User: The target is a DMP19 family protein from Massilia.

Target sequence: MEPGARGFMDECYEALEQAGQCIDRIAEPCRSALIVRGAMAIFHNGGCQYFFEGDFPDKPDYAMIVEAFRRVGLTGIADDLAGLVALFPFEAPHLHVEKRMALLDDPSPDFDTARARLDDRVFAIDCDQVDQVLDEYILRTRVR

Starting minibinder: FEPPLRVAKFTRVPNPDGSYDIAGVVRNETDRDVTARLLPVDRKGKREEVDRQVVPARGTVDFSVTSRYKYIDVRP

Folding the sequences together gives this model.
């Protein structure tokens, strides 16, 4: 069975290289698959704390990352991430790592609760399950 | 967008002293053997290497560490 193998994702990574690592130039299903695979790798290393401490590659708006999770069918993660991002009390949080870090260092109780909920959800799915979700998304979208 | 090593699945069991027993699987996403460094990471992003293991090309290795920190950064 090919699902879970790197075969489908390899084509997406090749397209990304040819596009100069510019995610805006990548069509679906590769755009969402690339974003989700990268984001979940970061989440699995250090949860929401690690995710917000750094800039995601090519610095997409968090709404774009949320939409990618929704498109691939990880809607619980998408909802929790959207709710958490909405709690940043400043505009364009994806562009202001220093403001994100200040909040992470002294979070409100609501932010702490939301981050713990998202952490629990991302750690409930392992990398094989993520890859299977992405393979299914790619197959049903069939943009090759 | 593509890290060479992924933490595939893991468990985290809190201990009475506030530390964690973290066990999991590291997967090598490349066609070459890669040495994985296991780096527990604190809330402020400080890391300390506690172990390293060779992960075969396209293979996996199991790991188990005890750490004061909840998360573990895995990198070559």
């Amino acid at each position: 069975m090919e699902p879970g193998a790197r075969g489908f994702m390899d084509e997406c990574y090749e397209a990304l290289e040819q596009a100069g690592q510019c995610i805006d130039r990548i069509a679906e299903p590769c755009r969402s698959a690339l974003i989700v695979r990268g984001a979940m790798a970061i989440f699995h290393n250090g949860g929401c704390q690690y995710f917000f401490e750094g800039d995601f590659p090519d610095k997409p708006d968090y709404a774009m990352i949320v939409e990618a999770f929704r498109r691939v069918g990880l809607t619980g993660i998408a909802d929790d991430l959207a709710g958490l991002v909405a709690l940043f009390p400043f505009e364009a949080p994806h562009l202001h790592v220093e403001k994100r870090m200040a909040l992470l260092d002294d979070p409100s109780p609501d932010f702490d609760t939301a981050r713990a909920r998202l952490d629990d959800r991302v750690f409930a799915i392992d990398c094989d399950q993520v890859d299977q979700v992405l393979d299914e998304y790619i197959l049903r979208t069939r943009v090759r | 967008f593509e890290p060479p090593l992924r933490v595939a699945k893991f468990t985290r069991v809190p201990n009475p002293d506030g530390s964690y027993d973290i066990a999991g699987v590291v997967r090598n996403e490349t066609d070459r053997d890669v040495t994985a460094r296991l780096l527990p990471v604190d809330r402020k992003g400080k890391r300390e290497e506690v172990d390293r293991q060779v992960v075969p090309a396209r293979g996996t290795v199991d790991f188990s560490v005890t750490s004061r920190y909840k998360y573990i950064d895995v990198r070559p």

Expert: All structures and binding effects described here come from computational prediction, not from experiments.

User: What happens when the binder takes Phe1Met, Arg12Ala, Arg27Lys and Arg58Tyr together?

Expert: Predicted binding is reduced, so the starting design remains the incumbent, the best so far. Its Phe1 lies against a largely hydrophobic target patch that includes Leu16, Ile23, Leu34, Phe56 and Pro57, and its Arg27 pairs with target Asp128. The variant cannot be placed reliably, so its contacts are unknown, and no single substitution can be blamed.

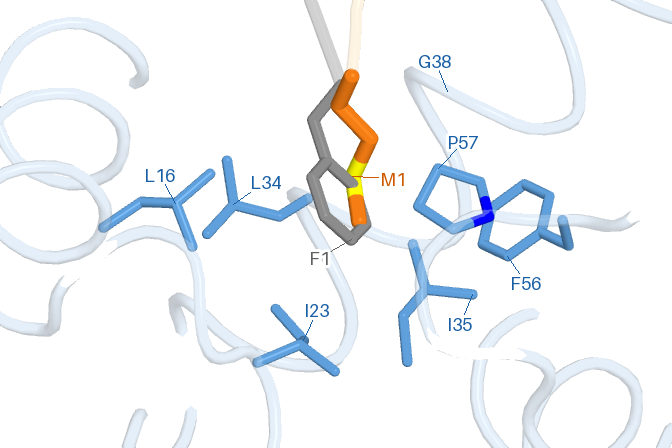
Binder Phe1Met with target Leu16, Ile23, Leu34, Phe56 and Pro57, showing the old side chain in gray, the new in orange and the target in blue. These views use one predicted model apiece and draw its polar contacts as dashes; only those that persist from model to model count as bonds in the text.

User: What about Ala8Gly, Glu29Pro, Arg58Met and Tyr71Trp?

Expert: Predicted binding is greatly reduced. In the incumbent, Ala8 makes a backbone hydrogen bond with target Cys127, Glu29 forms salt bridges with target Arg6 and Arg37, and Tyr71 rests on target Gly46 and Phe123. Glycine could loosen the first strand and proline removes a charge, but the variant's position is too uncertain to confirm either explanation.

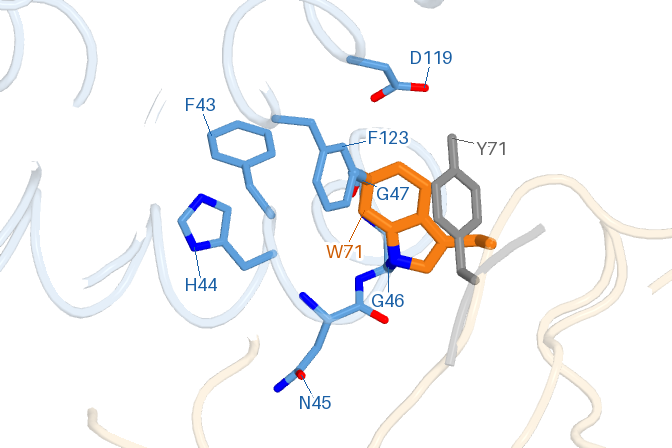
Binder Tyr71Trp with target Gly46, Asp119 and Phe123.

User: And Lys9Arg, Arg12Met, Glu29Ile and Tyr71Ile?

Expert: This set reduces predicted binding and yields no dependable arrangement. Binder Lys9 and Arg12 only graze the target in the incumbent, so losing the charge of Glu29 or the ring of Tyr71 is a likelier cause, though this step cannot separate them.

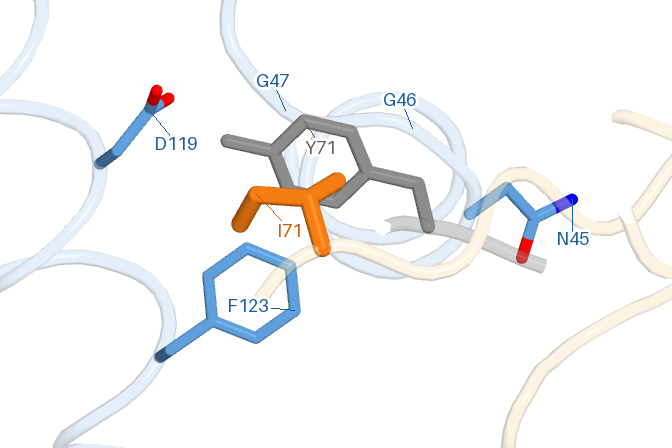
Binder Tyr71Ile with target Gly46, Asp119 and Phe123.

User: What does Tyr71Phe do alone?

Expert: Predicted binding is essentially unchanged, and the incumbent stays. Binder position 71, on the sixth strand, loses its hydrogen bond to target Asp119 and its contact with Gly46, but the ring lies against Asp119 and Phe123. The hydroxyl appears dispensable.

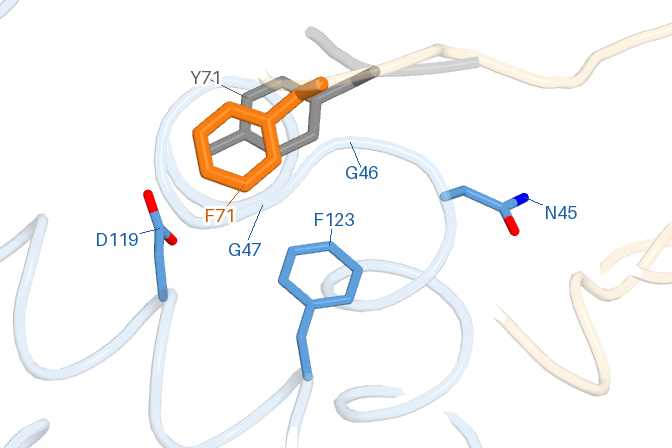
Binder Tyr71Phe with target Gly46, Asp119 and Phe123.

User: How does Arg12Ala fare by itself?

Expert: It leaves predicted binding about the same and is not kept. Arg12, on the binder's first strand, only brushes target Phe123, and alanine makes no lasting contact. Meanwhile, binder Val7 replaces Phe10 against target His44. This substitution alone does not account for the first step's decline.

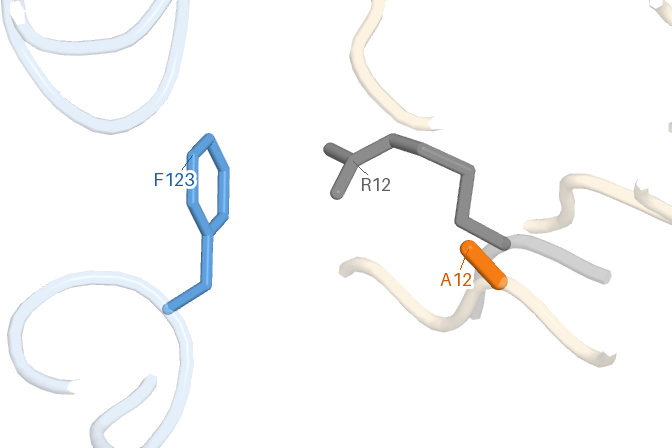
Binder Arg12Ala with target Phe123.

User: What comes of Phe10Val?

Expert: Predicted binding holds level, so Phe10 stays. Valine gives up the ring's contacts with target His44 and Phe123, and the backbone bond from binder Ala8 to target Cys127 disappears. Binder Arg75 gains contact with target Tyr50 and a salt bridge with Glu53, which may compensate.

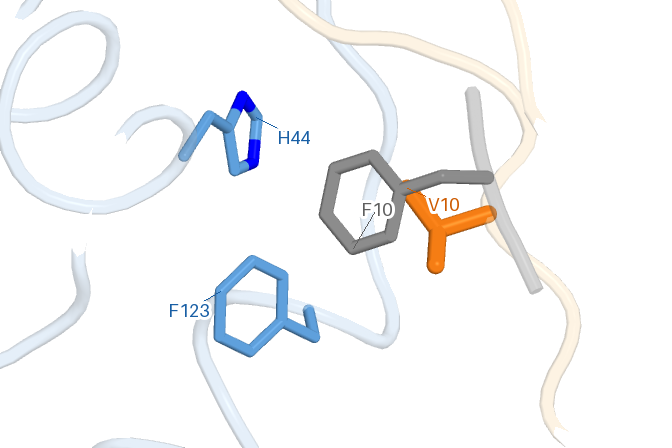
Binder Phe10Val with target His44 and Phe123.

User: What about Glu29Pro alone?

Expert: Predicted binding is reduced, and the variant has no trustworthy placement. Proline cannot make the salt bridges that this binder loop forms with target Arg6 and Arg37, and it also constrains the backbone. Either effect could be responsible.

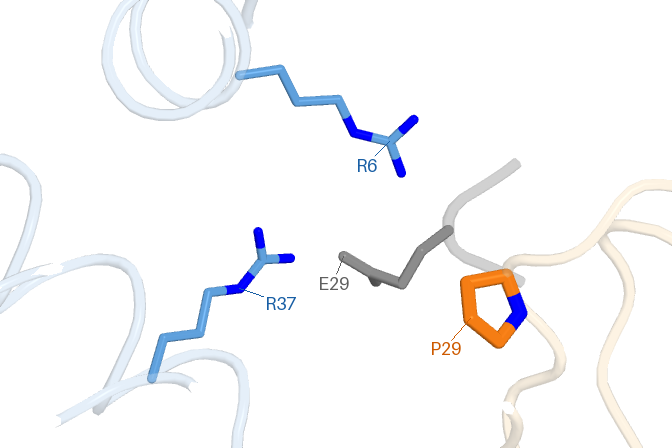
Binder Glu29Pro with target Arg6 and Arg37.

User: Suppose Phe1Arg, Phe10Thr, Glu29Pro and Ile72Phe come together?

Expert: The combination reduces predicted binding, again with no reliable complex. Arginine would bring a charge to the target's hydrophobic patch, threonine removes the ring beside target His44 and Phe123, and binder position 72 starts at the edge of target Asn45. Since Glu29Pro is unfavorable alone, the others cannot be judged.

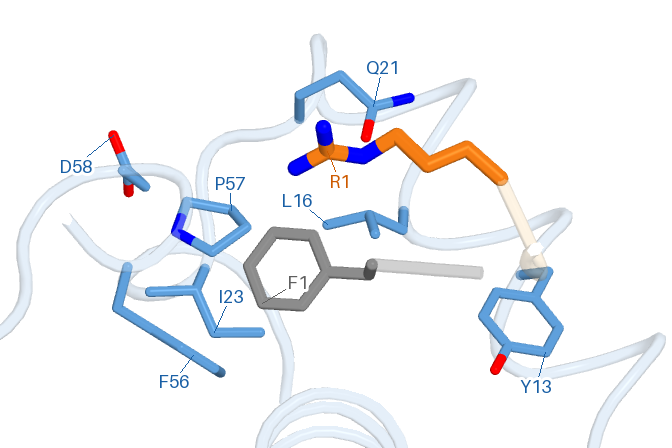
Binder Phe1Arg, with the variant laid onto the earlier design's pose, alongside target Leu16, Ile23, Phe56 and Pro57.

User: What is the effect of Lys44Tyr?

Expert: There is no clear change in predicted binding, and the incumbent stands. This binder loop position trades a glancing contact with target Asp105 for equally faint ones with Gln49, Leu104 and Pro107. A new salt bridge from binder Lys70 to target Asp120 brings no overall gain.

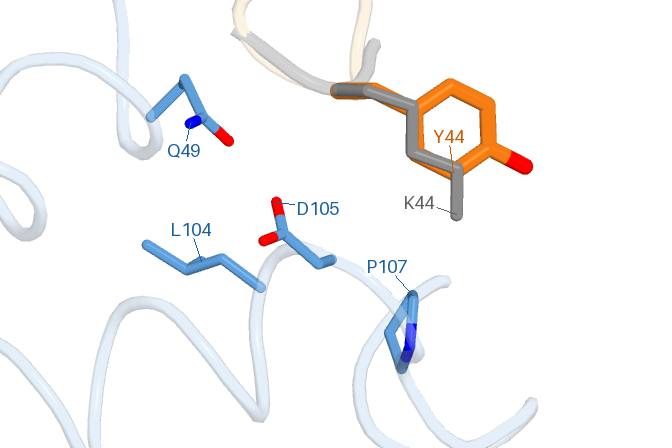
Binder Lys44Tyr, with the old binder laid onto the new pose, alongside target Gln49, Leu104, Asp105 and Pro107.

User: And Arg12His?

Expert: Predicted binding is effectively unchanged, so Arg12 remains. Like alanine, histidine loses the faint touch on target Phe123, while binder Val7 settles against target His44. Position 12 seems to contribute little.

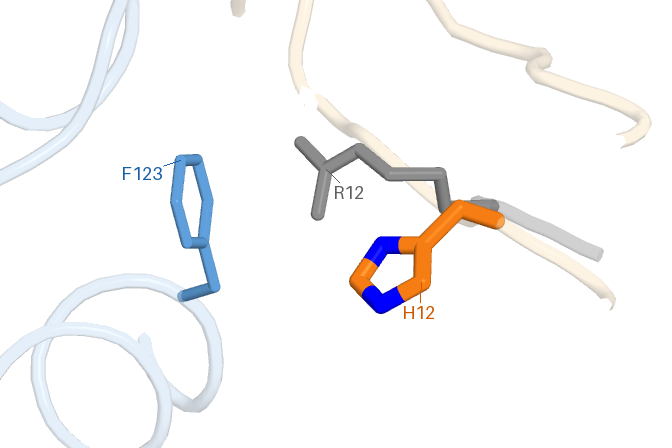
Binder Arg12His with target Phe123.

User: What does Gly45Ala do?

Expert: It makes little difference to predicted binding and is set aside. The binder's loop glycine skims target Glu53, whereas alanine rests on Gln49. That gain may be offset as binder Ala8 loses its bond to target Cys127 and binder Phe10 leaves target His44.

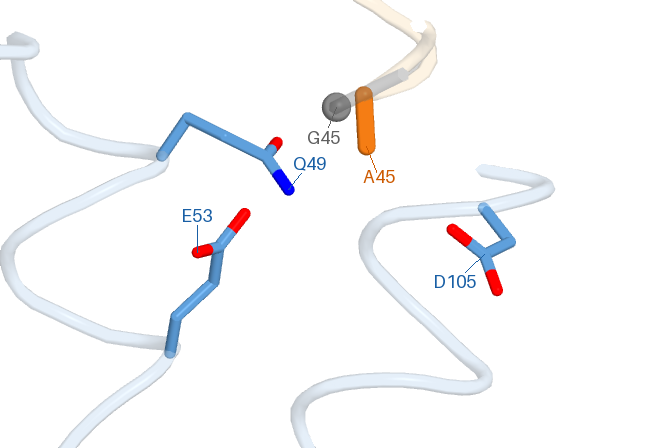
Binder Gly45Ala, with the old binder laid onto the new pose, alongside target Gln49, Glu53 and Asp105.

User: How about Glu2Leu?

Expert: Predicted binding stays much the same, as does the incumbent. Leucine keeps the contact with target Tyr13 but loses the salt bridge to target Arg6, while binder Lys70 pairs with target Asp120. An acid appears unnecessary at binder position 2.

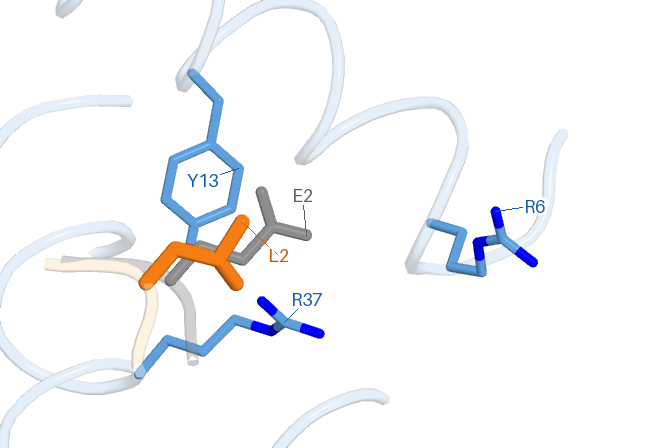
Binder Glu2Leu with target Arg6, Tyr13 and Arg37.

User: What follows from Val7Thr?

Expert: Predicted binding is improved, making this the new incumbent. Valine, on the binder's first strand, only grazes target His44, Asn45 and Cys127. Threonine lies against His44 and hydrogen bonds to Asn45 through both backbone and side chain. It keeps valine's strand-friendly branched shape while adding a hydroxyl, which plausibly suits this polar spot.

The backbones of binder Leu5 and Lys9 also gain bonds to target Asn45 and Asp126, respectively, although the Ala8 bond to target Cys127 and the Phe10 contact with target His44 are lost.

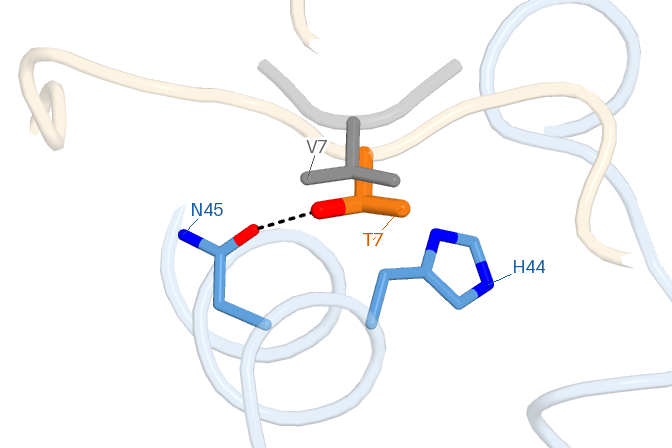
Binder Val7Thr with target His44 and Asn45.

User: On that design, what does Ala8Leu do?

Expert: Predicted binding is sharply reduced, so Ala8 stays. Alanine only skirts target Asp126 and Cys127, while leucine presses against Cys127 and restores the backbone bond to it. However, binder Lys9 loses its backbone bond to target Asp126. The extra bulk may disturb the strand, but the contacts do not explain so large a drop.

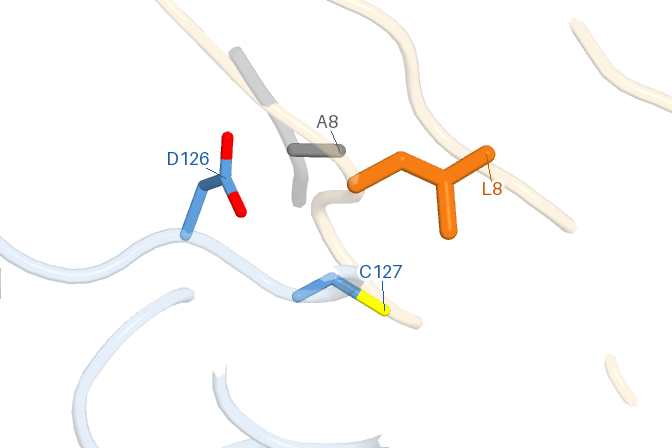
Binder Ala8Leu with target Asp126 and Cys127.

User: What about Val41Arg?

Expert: Predicted binding is greatly improved, and this variant becomes the incumbent. Valine, on the binder's third strand, has no consistent target contact. Arginine hydrogen bonds to the backbone of target Gly46 and lies along Gln49, so its reach and hydrogen bond donors probably explain the gain. This comes despite binder Phe1, Glu29 and Tyr71 losing contacts with target Leu34, Arg6 and Asp119, respectively.

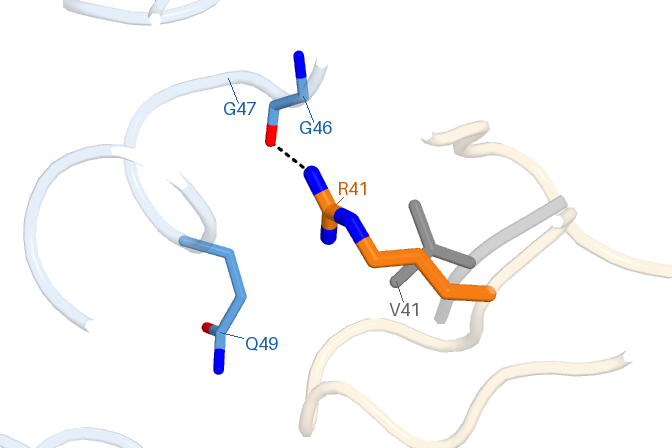
Binder Val41Arg with target Gly46, Gly47 and Gln49.

User: What happens with Phe1Leu, Glu2Arg, Lys46Arg and Arg68Lys?

Expert: Together they improve predicted binding, and all are carried forward. Binder Leu1 keeps target Leu16, Phe56 and Pro57, gains Leu34, and leaves Ile23 and Asp58. Binder Arg2 still touches target Tyr13, but replaces the incumbent's salt bridge to target Arg37 with a nearby like charge, which would normally be unfavorable. Binder positions 46 and 68 have no persistent contact before or after. Leucine may fit the hydrophobic patch better, but no substitution can be credited individually.

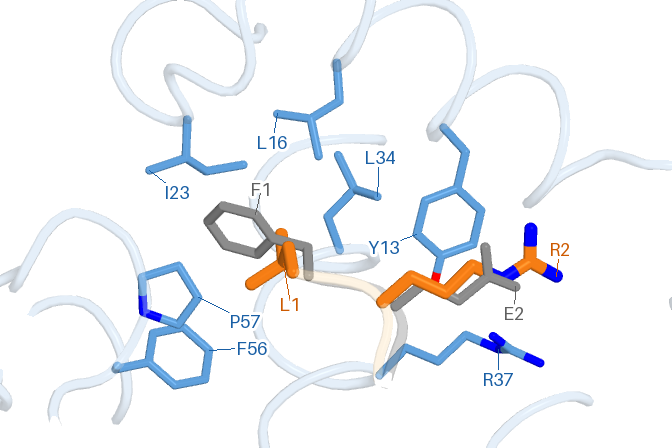
Binder Phe1Leu and Glu2Arg with target Tyr13, Leu16, Leu34, Arg37, Phe56 and Pro57.

User: And Arg6Lys, Arg41Gln, Gly45Ala and Arg47Asn?

Expert: Predicted binding is about unchanged, so the incumbent holds. Binder Lys6 preserves arginine's contacts with target Arg37 and Cys127 and its salt bridge with Asp131. Binder Gln41 keeps the Gly46 bond and Gln49 contact, suggesting that a long hydrogen bond donor can serve without a charge. Binder Ala45 makes no stable contact, and Asn47 loses the salt bridge to target Glu53. Salt bridges to target Asp128 also disappear, perhaps balanced by new contacts with target Ile23, Gly38 and Glu53.

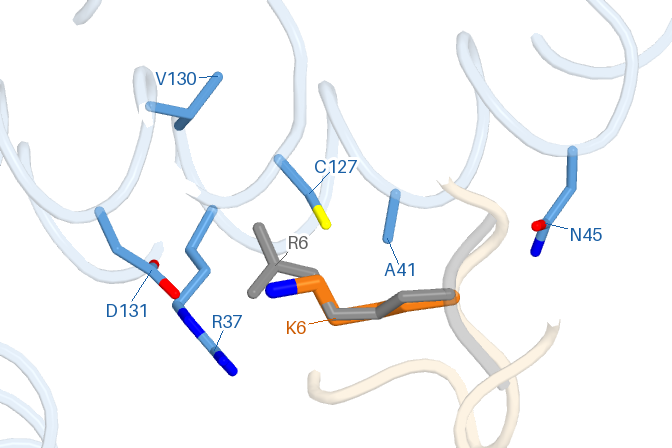
Binder Arg6Lys with target Arg37, Cys127 and Asp131.

User: Which design is best overall?

Expert: It is the one carrying Phe1Leu, Glu2Arg, Val7Thr, Val41Arg, Lys46Arg and Arg68Lys. Its interface is confidently modelled, and predicted binding is greatly improved over the start.

Final sequence: LRPPLRTAKFTRVPNPDGSYDIAGVVRNETDRDVTARLLPRDRKGRREEVDRQVVPARGTVDFSVTSKYKYIDVRP

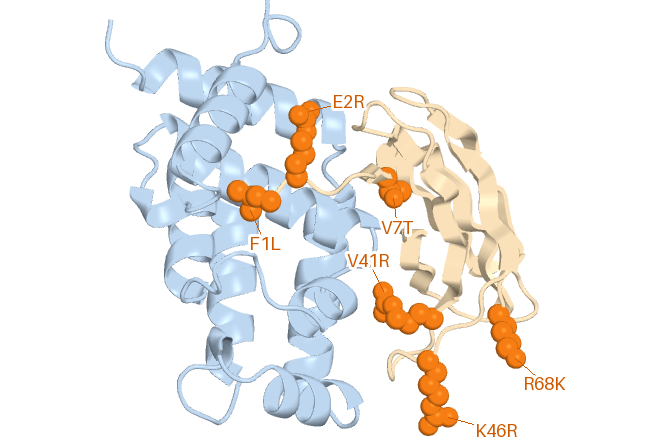
The final complex, with the target in pale blue, the binder in pale orange and side chains that differ from the start as orange spheres.

User: What does this target want from a binder?

Expert: The predictions most clearly favor threonine at binder position 7, bonding to target Asn45 beside His44, and a long hydrogen bond donor at 41, reaching target Gly46 and Gln49. Arginine gives the large predicted gain there, and glutamine keeps its contacts.

They also favor a hydrophobic residue at binder position 1 against target Leu16, Leu34, Phe56 and Pro57, and glutamate at 29 facing target Arg37. In the best model, basic binder residues meet the target's acids: Arg6 with Asp131, Lys9 with Asp126 and Asp128, Arg27 with Asp128, Arg43 with Asp112, and Arg47 and Arg75 with Glu53. Not all of these pairs appear essential.

Binder positions 2, 10, 12, 44 and 45 tolerate the single substitutions tried, as does 71 with phenylalanine. The predictions argue against proline at 29 and leucine at 8, where keeping a small alanine is favored even though the larger residue adds contact.